# Designing a minibinder for UPF0145 protein J0I78_07890

The target is UPF0145 protein J0I78_07890 from Micrococcales.

Target sequence: MIVVTTNDIPGYRITQVLGEVMGLTVRSTNFAQGFTAGFRSLGGGEIPEFTKIMYESRNDVMNRMLGEAQNRGANAVVAMRFDTDSIGNFTEVCAYGTAVVIEPLAVPAPPTA

Starting binder: DRLVSANSPEFKEVARLAKRLARELGKKFGIDEKIVQKVIRLLEGIKRISASRFNLLRQIVRDYKKEVDNGKASKESKLIFLAKSQRIARRALQ

This is the structural model for those sequences.
């Protein structure tokens, strides 16, 4: 399944718009605050455990979004975004986009001769 | 995409269920009442919603209700229900 952050896919035409899909997880803000405090204690470098958790969260919400798109019969997602937000004392991680059906642009007809 | 009016019976039915499920989270499961009320207020502010967003909201509500009815709603799935509902309602208000 093709996923892009743009509104179109070069070489393809959108034939159906199947609507918004999303994958979302929620994490404790206290967990994220604990990583921030540890980061400052280490002098501000990358914290590999936090980086791994963020990669895993991104992949998780992406897969959840793609599963919803596939269930609707989509073969692509356009205008895909990752976003985070708060809900009370929790942090949500979200991947969302527009599920679509695409087809390749028409191949020029062969010469009649 | 067609618009669904918040006055339609189909929207009212889904919104009633979503709000009832959200209130139970505050009353029975100790989720912060401020979170619950924010989601309820956003849902109540919807006047019109695209059919595709309405279908997404309806699916989220039905899936969560199924988890509750089967005794399988985790703390994570409760928060996911609230977060997804909040996002859809905010987008419908834009």
């Amino acid at each position: 399944m093709i996923v892009v952050t743009t509104n179109d896919i070069p070489g393809y035409r959108i034939t159906q718009v199947l609507g918004e899909v999303m994958g979302l997880t929620v994490r404790s803000t206290n967990f994220a605050q604990g990583f921030t405090a540890g980061f400052r204690s280490l002098g501000g470098g990358e914290i590999p455990e936090f980086t791994k958790i963020m990669y895993e969260s991104r992949n998780d919400v992406m897969n959840r979004m793609l599963g919803e798109a596939q269930n609707r019969g989509a073969n692509a997602v356009v205008a895909m975004r990752f976003d985070t937000d708060s809900i009370g004392n929790f942090t949500e991680v979200c991947a969302y986009g527009t599920a679509v059906v695409i087809e390749p642009l028409a191949v020029p007809a062969p010469p009649t001769a | 995409d067609r618009l669904v009016s918040a006055n339609s019976p189909e929207f009212k039915e889904v919104a009633r269920l979503a709000k009832r499920l959200a209130r139970e989270l505050g009353k029975k499961f100790g989720i912060d009442e401020k979170i619950v009320q924010k989601v309820i207020r956003l849902l109540e502010g919807i006047k019109r919603i695209s059919a595709s967003r309405f279908n997404l909201l309806r699916q989220i509500v039905r899936d969560y209700k199924k988890e509750v009815d089967n005794g399988k709603a985790s703390k994570e799935s409760k928060l996911i229900f609230l977060a997804k509902s909040q996002r859809i309602a905010r987008r419908a208000l834009q």

All structures and binding outcomes here are computed predictions, untested by experiment.

## Design 1

With Leu82 to Tyr and Arg91 to Lys, one would expect far weaker binding than from the starting binder, the first incumbent. Arg91 pairs with target Glu20 and lies against Tyr96, while Leu82 grazes target Ile87. Lysine keeps the charge but lacks arginine's reach and flat guanidinium group. The variant has no reliable bound model, however, and either change could be responsible.

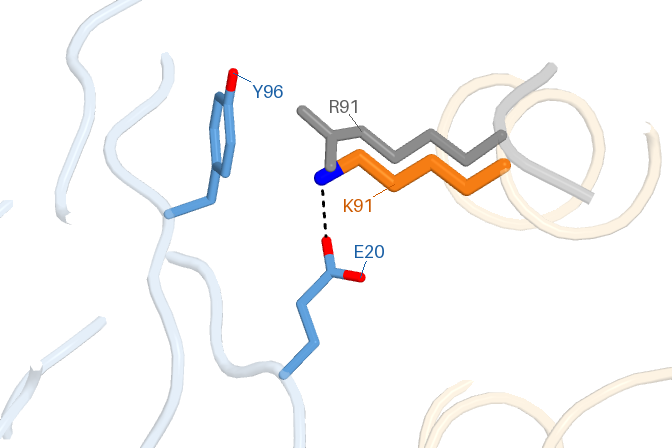
Binder Arg91 to Lys beside target Glu20 and Tyr96, with the old side chain gray, the new one orange and target residues blue. Throughout, dashed lines are the polar contacts of just the one model drawn; the text goes by what most predictions agree on, which may be fewer bonds.

## Design 2

Glu76 to Trp and Arg87 to Lys leave a weaker predicted binder. Position 76 trades its salt bridge with target Arg64 for packing against Val26 and Phe90. Lys87 still pairs with target Asp83 but exchanges Glu92 for Asp85, and binder Leu79 and Ile80 lose some packing. The new contacts apparently fail to repay these losses.

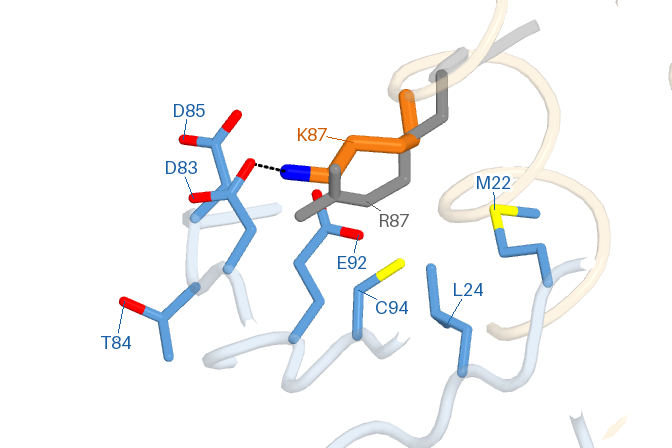
Binder Arg87 to Lys among target Met22, Asp83, Asp85 and Glu92.

## Design 3

Together, Lys75 to Arg, Ile80 to Met and Ala83 to Ser severely compromise predicted affinity, and no dependable complex emerges. In the incumbent, Ile80 and Ala83 both rest on target Leu24, whereas Lys75 only brushes target Phe90. A flexible methionine or polar serine may suit this nonpolar patch poorly.

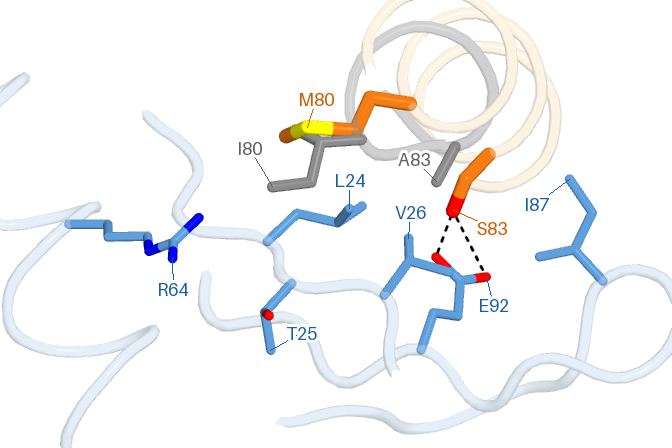
Binder Ala83 to Ser and Ile80 to Met near target Leu24, Thr25 and Glu92.

## Design 4

The changes are Arg53 to Trp, Ile80 to Leu and Arg87 to Tyr. Predicted binding is greatly impaired, with no convincing placement on the target. Tyrosine cannot reproduce Arg87's salt bridges to target Asp83 and Glu92, a plausible cause. Reshaping position 80, or adding tryptophan near target Glu20, may also contribute.

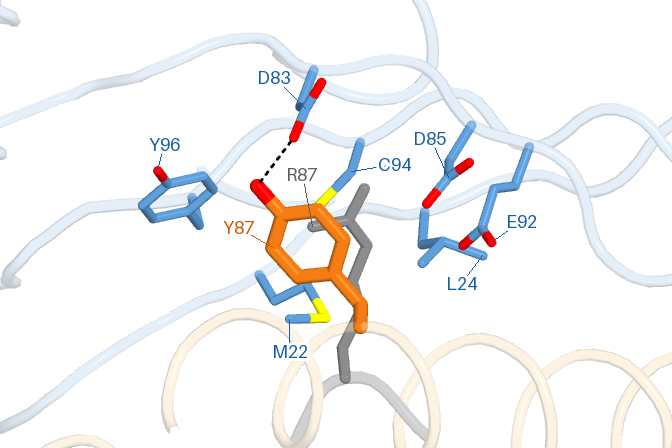
Binder Arg87 to Tyr among target Met22, Asp83, Glu92 and Cys94.

## Design 5

The binder bearing Ser74 to Thr, Lys84 to Met and Arg91 to Lys falls far below the incumbent in predicted binding, and its docking is uncertain. Ser74 has no lasting target contact, while Lys84 lies across target Met22 and Leu24. Lys91 recurs from design 1, which casts suspicion on it without isolating it.

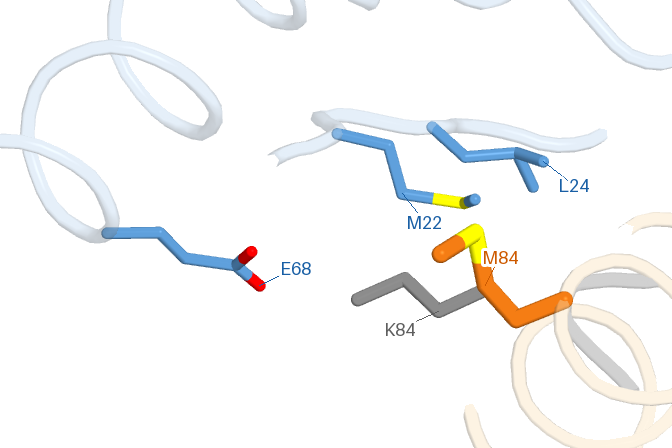
Binder Lys84 to Met, overlaid on the incumbent's pose, near target Met22, Leu24 and Glu68.

## Design 6

With Ile35 to Tyr, Leu82 to Lys and Arg91 to Gln, one would expect much weaker binding than the incumbent's. No trustworthy bound structure results. Tyrosine may crowd target Ile87 and Gly88, where Ile35 sits. Lysine brings charge near that same nonpolar isoleucine, and glutamine removes the charge that pairs with target Glu20.

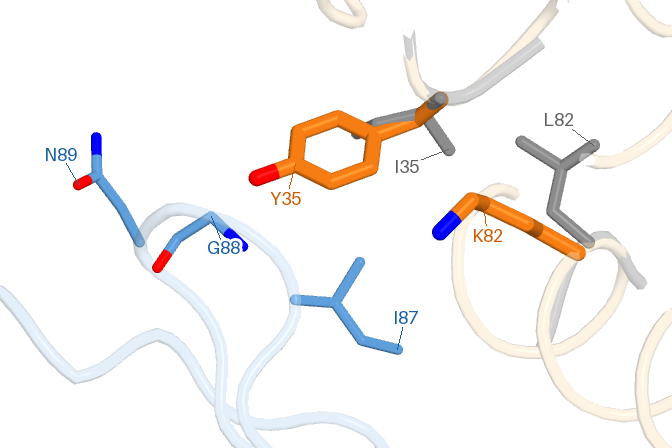
Binder Ile35 to Tyr and Leu82 to Lys beside target Ile87, Gly88 and Asn89.

## Design 7

Asp1 to Ser, Gln59 to Arg and Ala73 to Pro yield a far stronger predicted binder, which becomes the incumbent. On helix 3, Gln59 only skims target Arg72. The longer Arg59 packs against it despite their like charges and hydrogen-bonds to the backbone of target Glu20. This probably explains the gain, although the loop changes, which make no steady target contact, could help indirectly.

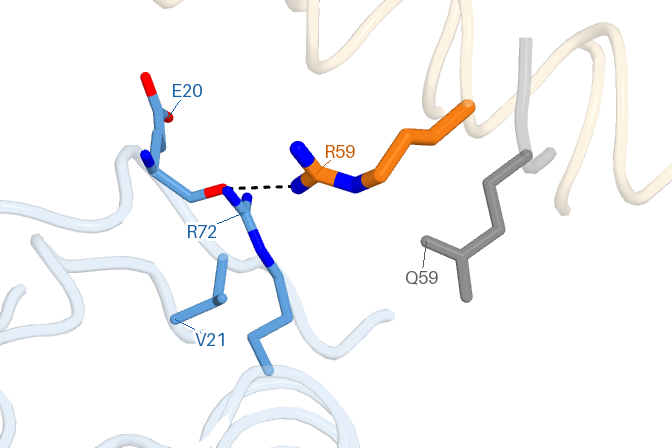
Binder Gln59 to Arg beside target Glu20, Val21 and Arg72.

## Design 8

Combining Lys84 to Met with Arg87 to Ile sharply reduces predicted affinity relative to the new incumbent, leaving no credible complex. Both original residues lie against target Met22, and Arg87 also pairs with target Asp83 and Glu92. Purely nonpolar replacements probably leave those acids without a partner.

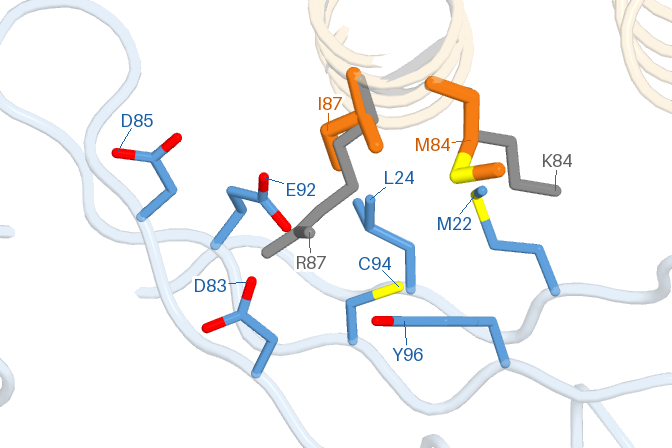
Binder Arg87 to Ile and Lys84 to Met, overlaid on the incumbent's pose, near target Met22, Asp83 and Glu92.

## Design 9

The changes are Arg59 to Glu and Ile80 to Trp. A large predicted impairment follows, with no settled binding mode. Glutamate might complement target Arg72, but its side chain cannot donate Arg59's hydrogen bond to the target backbone. Tryptophan may also be too bulky for Ile80's place against target Leu24.

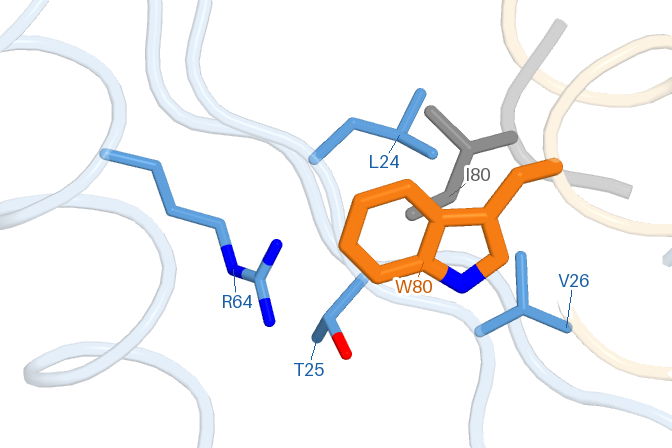
Binder Ile80 to Trp near target Leu24, Thr25, Val26 and Arg64.

## Design 10

The binder bearing Ser52 to Gly and Gln86 to Arg is predicted to underperform the incumbent. Arg86 retains a hydrogen bond to the backbone of target Ser86 and adds salt bridges with Asp85 and Glu92. Glycine, however, gives up Ser52's bond to the backbone of target Glu20 and may loosen helix 3, while binder Ala83 loses contact with target Glu92. Added salt bridges need not improve the whole.

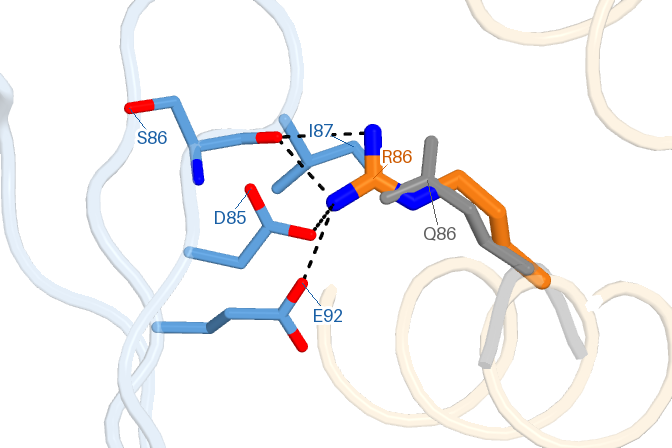
Binder Gln86 to Arg beside target Asp85, Ser86 and Glu92.

## Design 11

With Ile35 to Thr and Leu82 to Glu, one would expect a far looser hold than the incumbent's. The variant cannot be placed with confidence. Both original side chains meet target Ile87, Leu82 only lightly, so polar replacements plausibly strip away its hydrophobic cover.

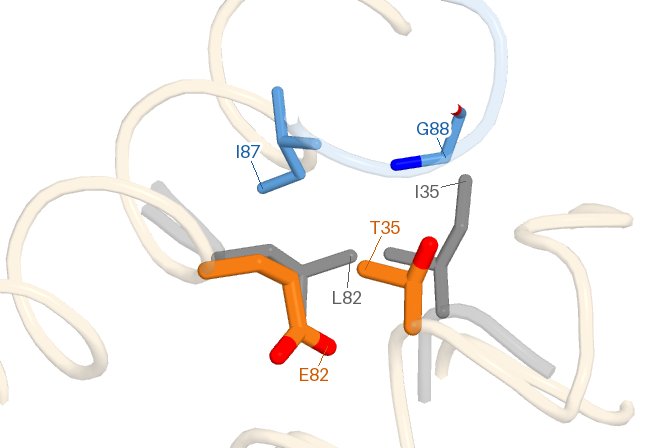
Binder Ile35 to Thr and Leu82 to Glu beside target Ile87 and Gly88.

## Design 12

Arg2 to Pro and Asn55 to Asp make a stronger predicted binder, and both are carried forward. Asn55 has no stable target partner, whereas the similarly sized Asp55 forms a salt bridge with target Arg72. Its charge may also ease repulsion between that arginine and binder Arg59. Position 2 makes no steady contact in either form, so Asp55 is the likelier contributor.

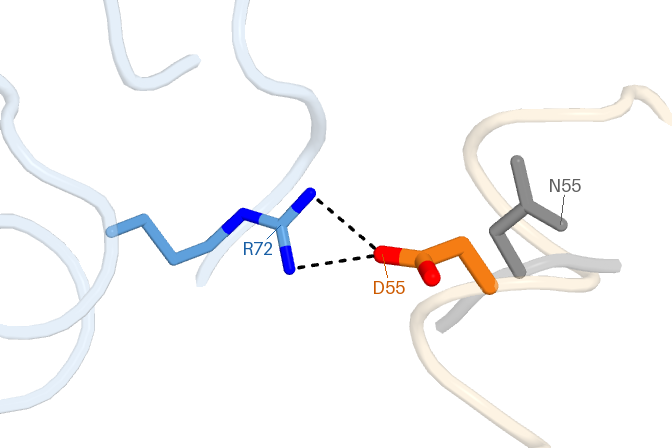
Binder Asn55 to Asp beside target Arg72.

## Design 13

Asp55 to Trp with Ile80 to Val lowers predicted affinity from that of the new incumbent. Tryptophan touches target Arg72 but forfeits the salt bridge, and binder Arg59 loses its packing there and its bond to target Glu20. Val80 still reaches target Leu24, suggesting that the damage lies mainly along helix 3.

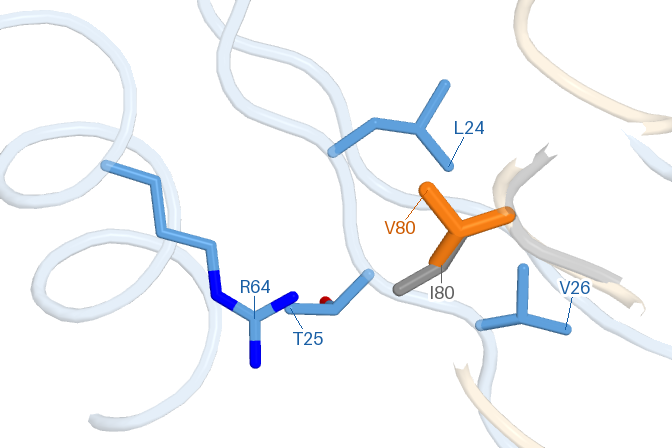
Binder Ile80 to Val near target Leu24, Thr25 and Val26.

## Design 14

The changes are Leu82 to Val, Gln86 to Tyr and Arg91 to Gly. Modelled binding is impaired. Val82 and neighboring Ala83 lose touch with target Ile87, Tyr86 lacks the bond to target Ser86, and Gly91 abandons target Glu20 and Tyr96. With losses spread along helix 4, no single change can be blamed.

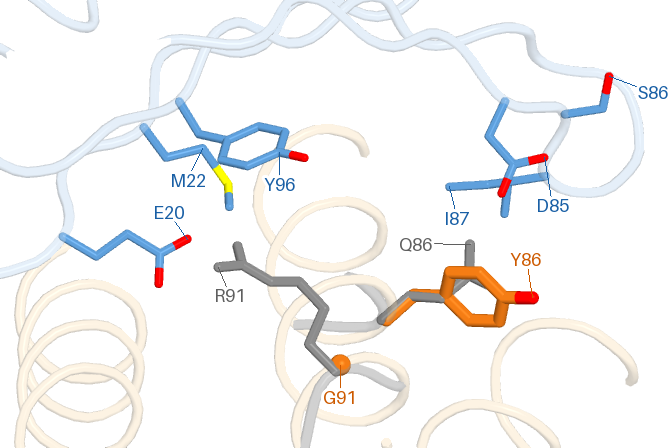
Binder Gln86 to Tyr and Arg91 to Gly near target Glu20, Ser86 and Tyr96.

## Design 15

The binder bearing Leu79 to Tyr, Ala83 to Tyr and Gln86 to Ser trails the incumbent by a wide predicted margin. Tyr79 keeps leucine's partners, and Tyr83 newly reaches target Val26, Phe90 and the Ile87 backbone. Yet binder Ile35, Ile80 and Arg87 each lose packing, and position 86 loses its hydrogen bond. Added bulk may displace neighboring contacts.

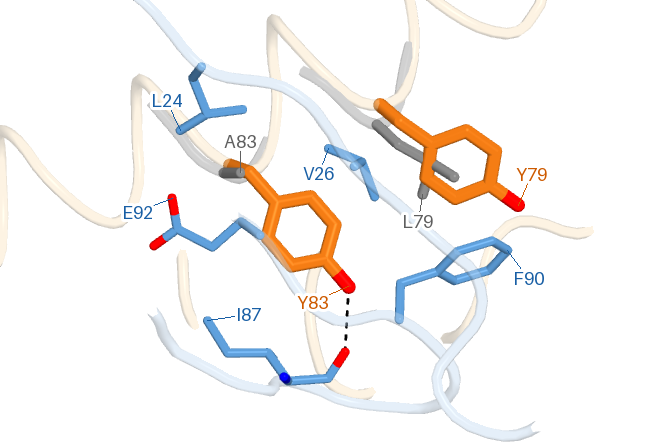
Binder Ala83 to Tyr and Leu79 to Tyr near target Leu24, Val26, Ile87 and Phe90.

## Design 16

With Asp55 to Gln, Leu82 to Val and Arg90 to Tyr, one would expect far weaker binding than the incumbent's. Salt bridges to target Arg72 and Asp85 disappear, and binder Arg59 loses the same contacts as in design 13, suggesting that Asp55 helps position it. Val82 here rests against target Ile87, although binder Ala83 no longer does.

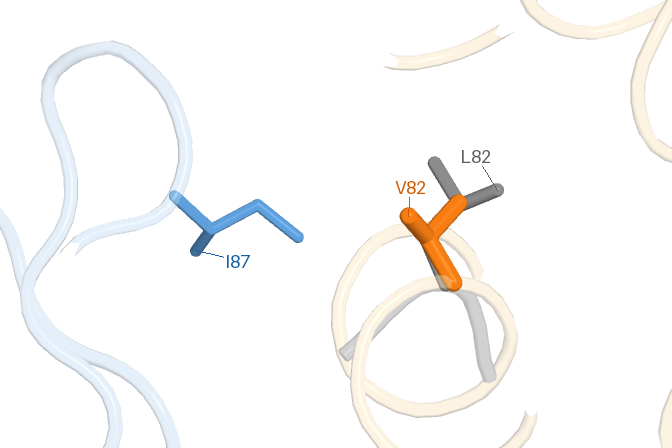
Binder Leu82 to Val beside target Ile87.

## Design 17

Asn7 to Lys and Asn70 to Ser leave predicted binding about the same, and the incumbent stays. Neither loop position 7 nor position 70 on helix 3 steadily contacts the target before or after, which fits the outcome.

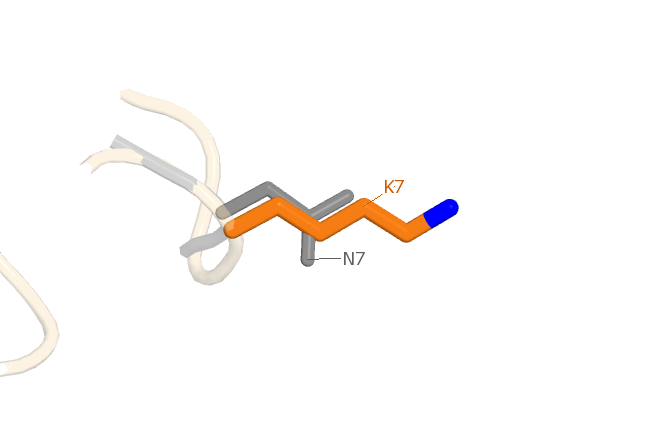
Binder Asn7 to Lys, with no target residue near enough to draw.

## What the predictions favor

Design 12 is the best overall, with a confidently modelled interface and far better predicted binding than the start. It carries Asp1 to Ser, Arg2 to Pro, Asn55 to Asp, Gln59 to Arg and Ala73 to Pro.

Final binder: SPLVSANSPEFKEVARLAKRLARELGKKFGIDEKIVQKVIRLLEGIKRISASRFDLLRRIVRDYKKEVDNGKPSKESKLIFLAKSQRIARRALQ

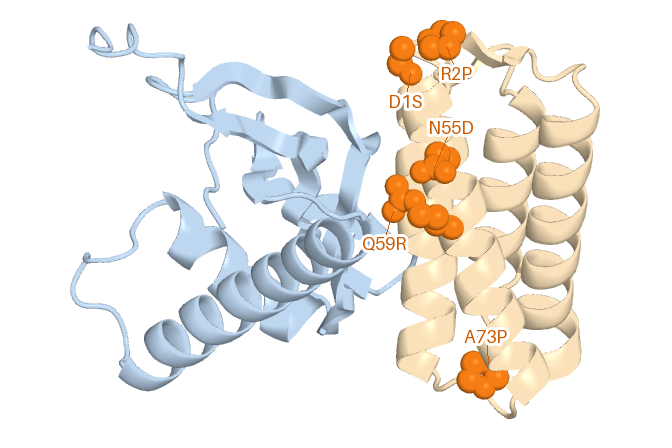
The final complex, with the target pale blue, the binder pale orange and side chains that differ from the start as orange spheres.

The predictions favor a helix 4 that matches the target's strands in both shape and charge. Aliphatic Leu79, Ile80 and small Ala83, joined by Ile35 from helix 2, cover target Leu24, Val26, Ile87 and Phe90, while Lys84 stretches over target Met22. Arginines at 87, 90 and 91 meet the target's acids: Asp83 and Glu92, Asp85, and Glu20, respectively. Gln86 adds a hydrogen bond to the target backbone.

On helix 3, they favor hydrogen-bonding side chains at 52 and 59 for the backbone of target Glu20, nonpolar Leu56 against target Met22, and an acid at 55 facing target Arg72.

Because the changes come in groups, individual preferences remain inferences. The predictions argue against replacing the interface arginines, neutralizing Asp55, putting polar residues at 35 and 82, or crowding positions 80 and 83 with aromatic rings.